The target, an SH3 domain-containing protein from Rhabditida: MVLGTALARYHYDATPDEAGGTIITMNEGDELLLLERDMGDGWTRVRHRISNAEGFVPTSYLDCKWYGSSTSR

The starting antibody Fv: VH: QVQLQQWGAGLLKPSETLSLTCGVYGESFRRHLWSWVRQPPGKRLEWIGEINHSGSTKYHPSLKSRVTISLDMSKNQFSLNLTSVTAADTAVYFCARIGDGNSNFFDPWGQGTLVTVSS VL: DIQMTQSPSFVSASVGDRVTITCRASQGDTYGVAWYQQKPGKAPKLVIYAADKLQSGVPSRFSGSGSGTEFTLTISSLQPEDFATYYCQHAFGNPSFGQGTKLEIK

The two are predicted to dock like this:
């Protein structure tokens, strides 16, 4: 389920050592779909709008717009 | 948990360079953005700019020509340089961390450093 | 960049009063704001994030609401330690802050 949209504020190159899961690369200005809220570990699960790659990116690198009311955490 | 402590000279003459350093304790630079914010006496907070772990920066457009924010990864510190100061640059300067679970808000903040530029 | 306008600029109120401070964003796509409390000589302290989420350690008498362009901070029963200046800040693009609201306790 898509929970909102985001723009990448910075480029991020994934490294294999981070987050314990699939980390994806994003370029500054990329549009992303928000799939899960950050659970407190500093990572947000997203889908890249164009490539459809799914995975985690640093939460602080995103400008997020969450759908619906102010129910985000 | 994470604490920020800042230092640097607080009294400058016009045309000098403002230089402040912020030490980060309890966290690496990897996941968050690291920022400088200032507050002129009696006025609103003004975001100056930010830096990420790879050294990429963004600056407020009105300050971009005079500001440099830098990292020192070995000391876990980041710094602010603002060149060619005038009396308009008199303010309390804060370092602050951007980032949390779902938004880009400032927490924690450094203790602040009053910088006075003589007229 | 988004401009944030706070009202009122100054509030004088008694202990026990309900106080509401408003922040208006210049554009309607601002999803959430933060509210900060700042006492003289101190750094700002985060009170509310994401428009309505209470920061850990902040008393439950503080609450936030709003979406789009209009956001509010409410203190339901004012206490003497709540004397401070309050700032809102939007969280999209380059951060910017409201001009502040000074709250004085009678």
């Amino acid at each position: 389920m898509v929970l909102g949209t985001a723009l990448a504020r910075y480029h991020y190159d994934a490294t294999p050592d981070e987050a314990g899961g699939t980390i994806i690369t994003m370029n500054e200005g990329d549009e992303l779909l928000l799939l899960e809220r950050d659970m407190g570990d500093g990572w947000t699960r997203v889908r890249h709008r164009i490539s459809n790659a799914e995975g985690f990116v640093p939460t602080s690198y995103l400008d997020c717009k969450w759908y619906g009311s102010s129910t985000s955490r | 948990q994470v604490q920020l402590q800042q230092w640097g000279a607080g009294l400058l003459k016009p045309s000098e360079t403002l230089s402040l350093t912020c030490g980060v304790y309890g966290e690496s630079f990897r996941r968050h953005l690291w920022s400088w914010v200032r507050q002129p006496p009696g006025k609103r907070l003004e975001w100056i700019g930010e830096i990420n772990h790879s050294g990429s920066t963004k600056y407020h457009p009105s300050l971009k020509s005079r500001v440099t924010i830098s990292l020192d990864m070995s000391k876990n510190q980041f710094s602010l340089n603002l060149t060619s100061v005038t009396a308009a640059d008199t303010a309390v300067y804060f370092c602050a961390r951007i980032g949390d679970g779902n938004s880009n808000f400032f927490d924690p903040w450094g203790q602040g450093t009053l910088v006075t530029v003589s007229s | 960049d988004i401009q944030m306008t706070q009202s009122p600029s100054f509030v004088s109120a008694s202990v026990g009063d309900r106080v509401t401070i408003t922040c208006r964003a210049s554009q309607g796509d601002t999803y959430g704001v933060a509210w900060y409390q700042q006492k003289p000589g101190k750094a700002p302290k985060l009170v509310i994030y994401a428009a309505d989420k209470l920061q850990s350690g902040v008393p439950s008498r503080f609450s936030g609401s709003g979406s789009g362009t209009e956001f509010t901070l409410t203190i339901s029963s004012l206490q003497p330690e709540d004397f401070a200046t309050y700032y809102c800040q939007h969280a999209f693009g380059n951060p910017s802050f409201g001009q502040g609201t000074k709250l004085e306790i009678k």

Antibody residues are labelled VH or VL and numbered sequentially along each chain. At the site, VH CDR-H1 and CDR-H2 cover the target's Tyr10, Tyr12, Trp43 and Tyr61, an aromatic surface bordered by Arg9, Glu18 and Glu28. VL meets target Arg9 and the strand from Asp63 to Trp66.

All structures and binding effects here are computed from a model of the interface, not measured. Each round mutates the template, the best design so far.

Q: How is predicted binding affected by VH Glu50Arg with VL Tyr31Ile?

A: Very negatively. In the template, VH Glu50 forms a salt bridge with target Arg9 and hydrogen-bonds to Tyr10, while VL Tyr31 rests against target Trp66. The variant cannot be placed reliably. Repulsion between two arginines is a plausible cause, though neither mutation is tested alone.

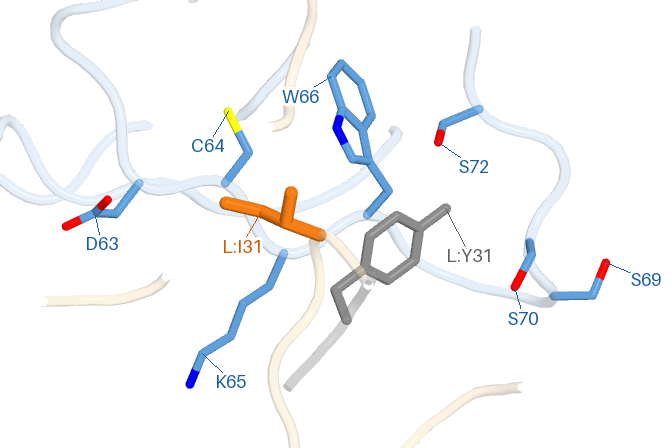
VL Tyr31Ile overlaid on the template's pose, with the old side chain gray, the new one orange and target residues, including Lys65 and Trp66, blue. Only one of the repeated predictions is pictured each time, with dashes for its possible hydrogen bonds; the discussion ignores those that don't recur across predictions.

Q: In the model, does VH Leu33Phe with VL Tyr31Arg tighten or loosen the complex?

A: It loosens it greatly. VH Leu33 nestles among target Tyr10, Ser60 and Tyr61, where a rigid ring may not fit, and the VL mutation replaces an aromatic neighbour of target Trp66 with a charge. Without a dependable pose, either could be responsible.

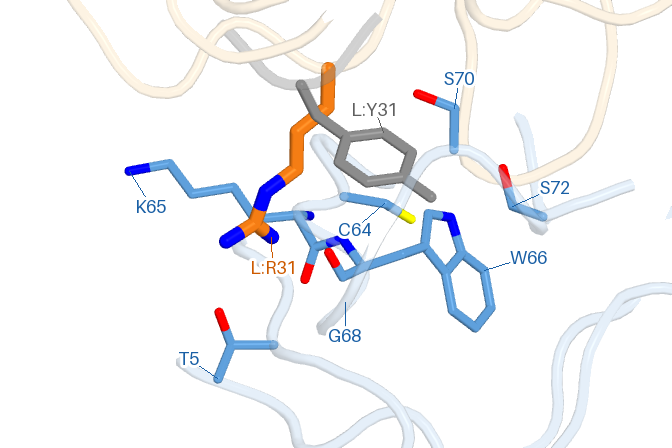
VL Tyr31Arg overlaid on the template's pose, near target Lys65 and Trp66.

Q: Is the VH Asp100Gly variant predicted to bind more tightly than the template?

A: Yes, more tightly, and it becomes the template. This CDR-H3 position only grazes target Asp38 before and after, but VH Asn104 gains packing against target Ser60. Glycine may relieve repulsion between the aspartates or let the loop settle closer.

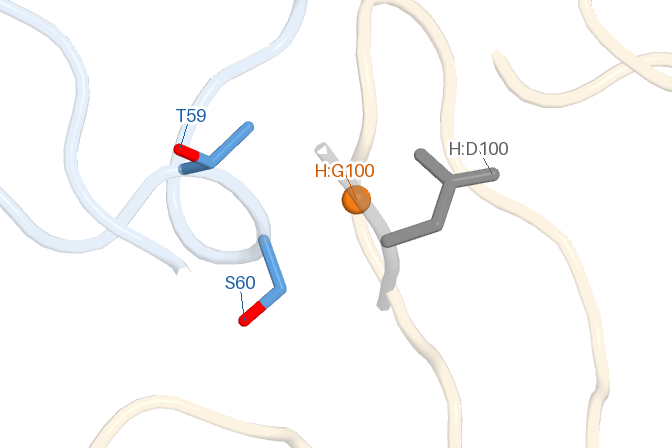
VH Asp100Gly with target Thr59 and Ser60.

Q: How is the computed favourability of binding affected by VH Leu33Met with VL Pro95Val?

A: It drops sharply, and the new contacts are uncertain. Methionine may fill the space beside target Tyr10 and Tyr61 less well than branched leucine. VL Pro95 has no lasting target contact, but replacing it could reshape CDR-L3.

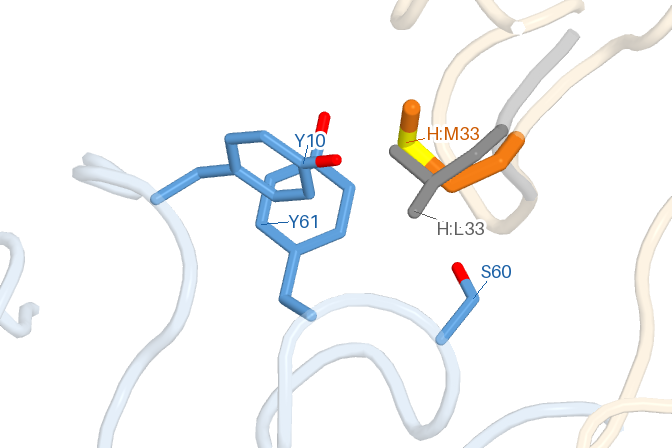
VH Leu33Met with target Tyr10, Ser60 and Tyr61.

Q: What's the predicted verdict on VH Leu33Phe alone?

A: Unfavourable: much weaker binding. This mutation is by itself enough to leave the model without a reliable pose. The space bounded by target Tyr10, Ser60 and Tyr61 seems to need leucine's shape as well as its hydrophobicity.

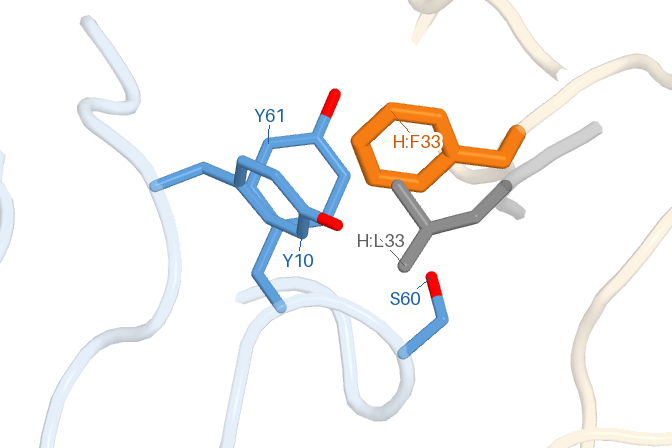
VH Leu33Phe beside target Tyr10, Ser60 and Tyr61.

Q: Is VH Lys58Gly with VH Gly99Ser neutral for modelled binding?

A: No, it's detrimental. VH Lys58 pairs with target Glu28, lies against Arg9 and Tyr10, and hydrogen-bonds to the Arg9 backbone. Glycine offers only a backbone hydrogen bond to target Tyr10, and VL Gly93 loses its bond to target Arg9. VH position 99 skims target Ser60 either way, so the missing lysine is the likelier cause.

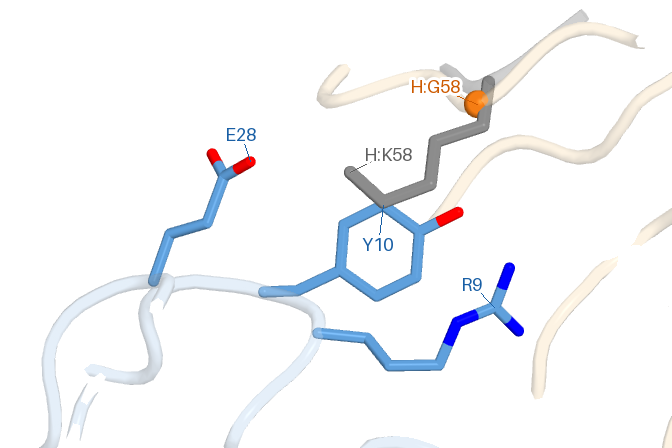
VH Lys58Gly with target Arg9, Tyr10 and Glu28.

Q: How is predicted binding affected by VH Gly101Arg with VL Asp29Glu?

A: Positively, and both join the template. Where glycine only brushes target Asp38 and Thr59, VH Arg101 packs against target Gly40, in an acidic loop that may suit its charge. VL position 29 loses its salt bridge to target Lys65, while VL Tyr31 gains packing on that lysine. The mutations' contributions cannot be separated.

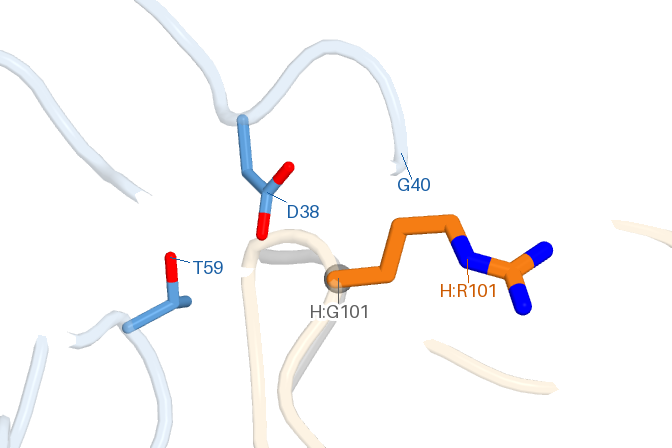
VH Gly101Arg with target Asp38, Gly40 and Thr59.

Q: Does VH Glu50Ser with VH Asn102Tyr tighten or loosen the modelled complex?

A: It loosens it greatly. VH Ser50 lacks glutamate's salt bridge to target Arg9 and hydrogen bond to Tyr10. VH Tyr102 lies against target Asp38, giving up asparagine's packing on Arg37 and Trp66 and its hydrogen bonds. VH Ser56 and VL Tyr31 also lose packing, and a new bond from VH Asn52 to the target's His11 backbone apparently cannot compensate.

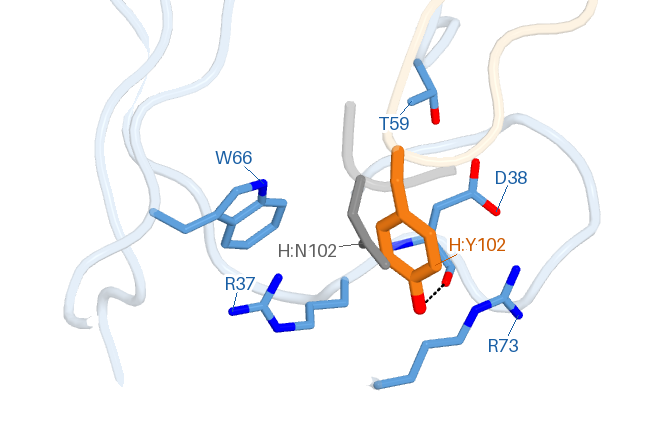
VH Asn102Tyr with target Arg37, Asp38 and Trp66.

Q: Is the VH Asn104Tyr variant expected to bind more tightly than the template?

A: No, far less tightly. Asparagine sits against target Ser60 and hydrogen-bonds to its backbone. Tyrosine instead leans on target Arg9, which loses its hydrogen bond with VL Asn94. The large ring seems to abandon one contact and disturb another.

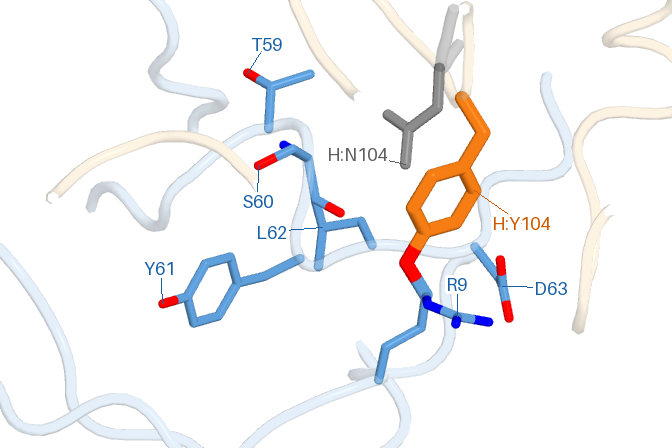
VH Asn104Tyr with target Arg9 and Ser60.

Q: What happens to the computed favourability of binding with VL Tyr31Thr and VL Gly93Phe?

A: It goes down. Threonine scarcely reaches target Lys65, against which tyrosine packs. VL position 93 keeps its backbone hydrogen bonds to target Arg9 and Asp63. The lost packing may explain the decline, although a cost from phenylalanine's bulk remains possible.

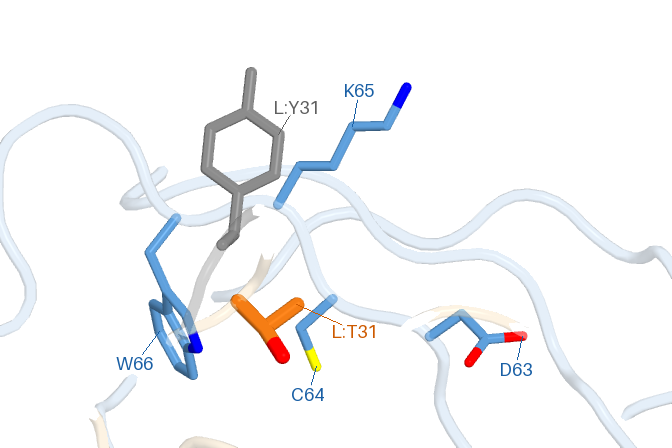
VL Tyr31Thr with target Cys64, Lys65 and Trp66.

Q: What's the predicted verdict on VH Asn52Ser with VH Asn102Leu?

A: Indifferent: no real change, so the template stays. VH Ser52 still contacts target Tyr10 and Tyr61, and VH Leu102 still contacts target Arg37 and Trp66. Hydrogen bonds from both asparagine side chains and VH Lys58 disappear, perhaps offset by new ones from the VH His32 and His53 backbones to target Tyr61.

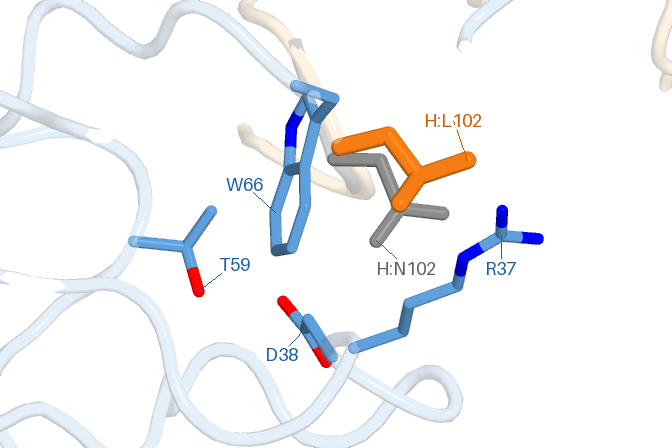
VH Asn102Leu with target Arg37, Asp38 and Trp66.

Q: Is VH Leu33Arg neutral as far as modelled binding goes?

A: No, it's severely detrimental. No trustworthy pose emerges, but burying a long, charged side chain in leucine's place against target Tyr10 and Tyr61 is probably costly.

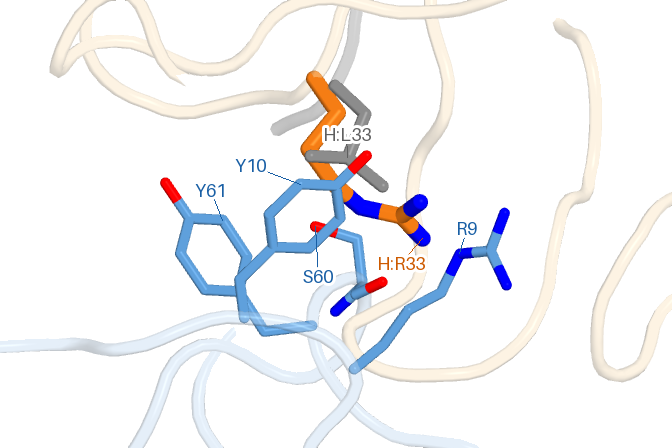
VH Leu33Arg overlaid on the template's pose, near target Arg9, Tyr10, Ser60 and Tyr61.

Q: How does predicted binding respond to VH Leu33Phe with VL Asp52Thr?

A: Very negatively. VL Asp52 touches target Thr71 in the template, but the variant's contacts are unresolved. VH Leu33Phe, damaging alone in an earlier template, could account for the loss.

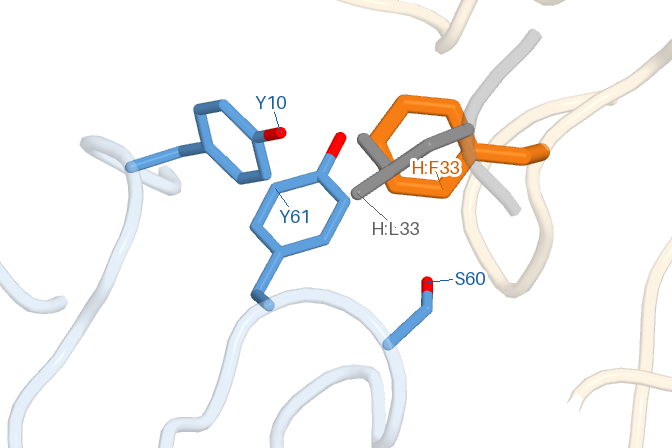
VH Leu33Phe with target Tyr10, Ser60 and Tyr61.

Q: In the model, does VH Gly100Val with VL Phe92Leu tighten or loosen the complex?

A: It loosens it greatly, leaving no clear pose. Valine may crowd CDR-H3 where glycine passes close to target Thr59 and Ser60, and leucine may cover target Asp63, Cys64 and Lys65 less well than phenylalanine. Either or both could matter.

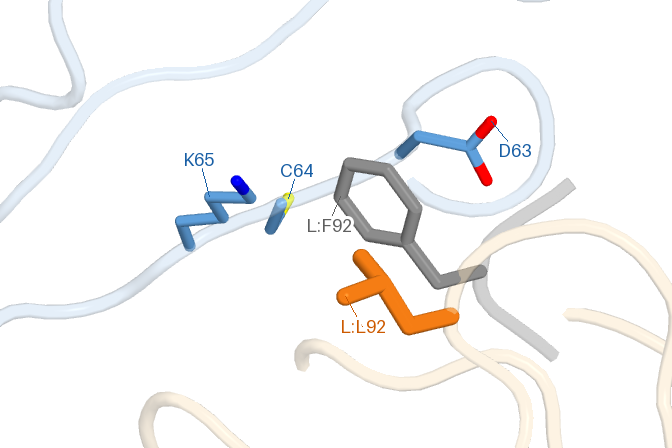
VL Phe92Leu with target Asp63, Cys64 and Lys65.

Q: Is the VH Arg30Glu variant predicted to bind more tightly than the template?

A: No, about as tightly, and the template stays. Arginine's salt bridge to target Glu18 and hydrogen bond to Tyr12 vanish, as does the bond from VH Arg31 to the target's Asp41 backbone. Glutamate merely grazes target Tyr61. The contacts do not explain why this costs so little.

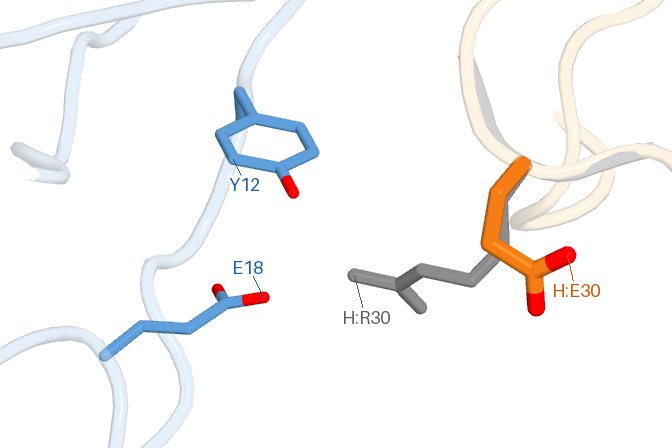
VH Arg30Glu with target Tyr12 and Glu18.

The best design carries VH Asp100Gly, VH Gly101Arg and VL Asp29Glu, and is predicted to bind far better than the start: VH: QVQLQQWGAGLLKPSETLSLTCGVYGESFRRHLWSWVRQPPGKRLEWIGEINHSGSTKYHPSLKSRVTISLDMSKNQFSLNLTSVTAADTAVYFCARIGGRNSNFFDPWGQGTLVTVSS VL: DIQMTQSPSFVSASVGDRVTITCRASQGETYGVAWYQQKPGKAPKLVIYAADKLQSGVPSRFSGSGSGTEFTLTISSLQPEDFATYYCQHAFGNPSFGQGTKLEIK

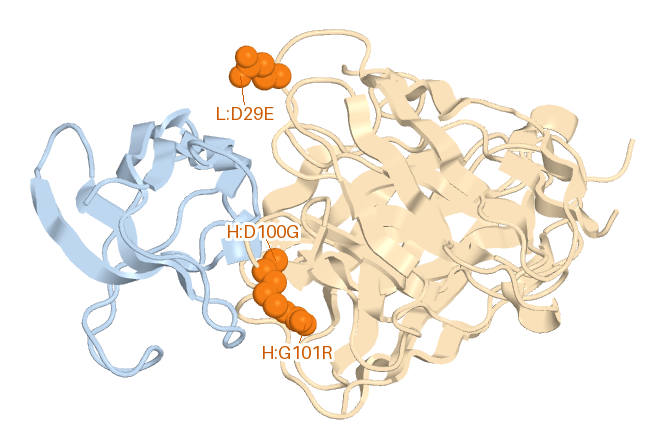
The final complex, with the target pale blue, the antibody pale orange and the mutated side chains as orange spheres.

For this target, the predictions favour leucine at VH 33 against target Tyr10, Ser60 and Tyr61, and compact, polar asparagine at VH 104 beside target Ser60. In CDR-H3 they prefer glycine at VH 100 and possibly arginine at VH 101. Paired mutations suggest keeping VH Glu50 and VH Lys58 as charge partners for target Arg9 and Glu28, and aromatic rings at VL 31 and VL 92 near target Lys65.

VH 30 tolerates charge reversal, and VH 52 and VH 102 together accept replacements that preserve their packing. The clearest things to avoid are phenylalanine or arginine at VH 33 and a bulky ring at VH 104.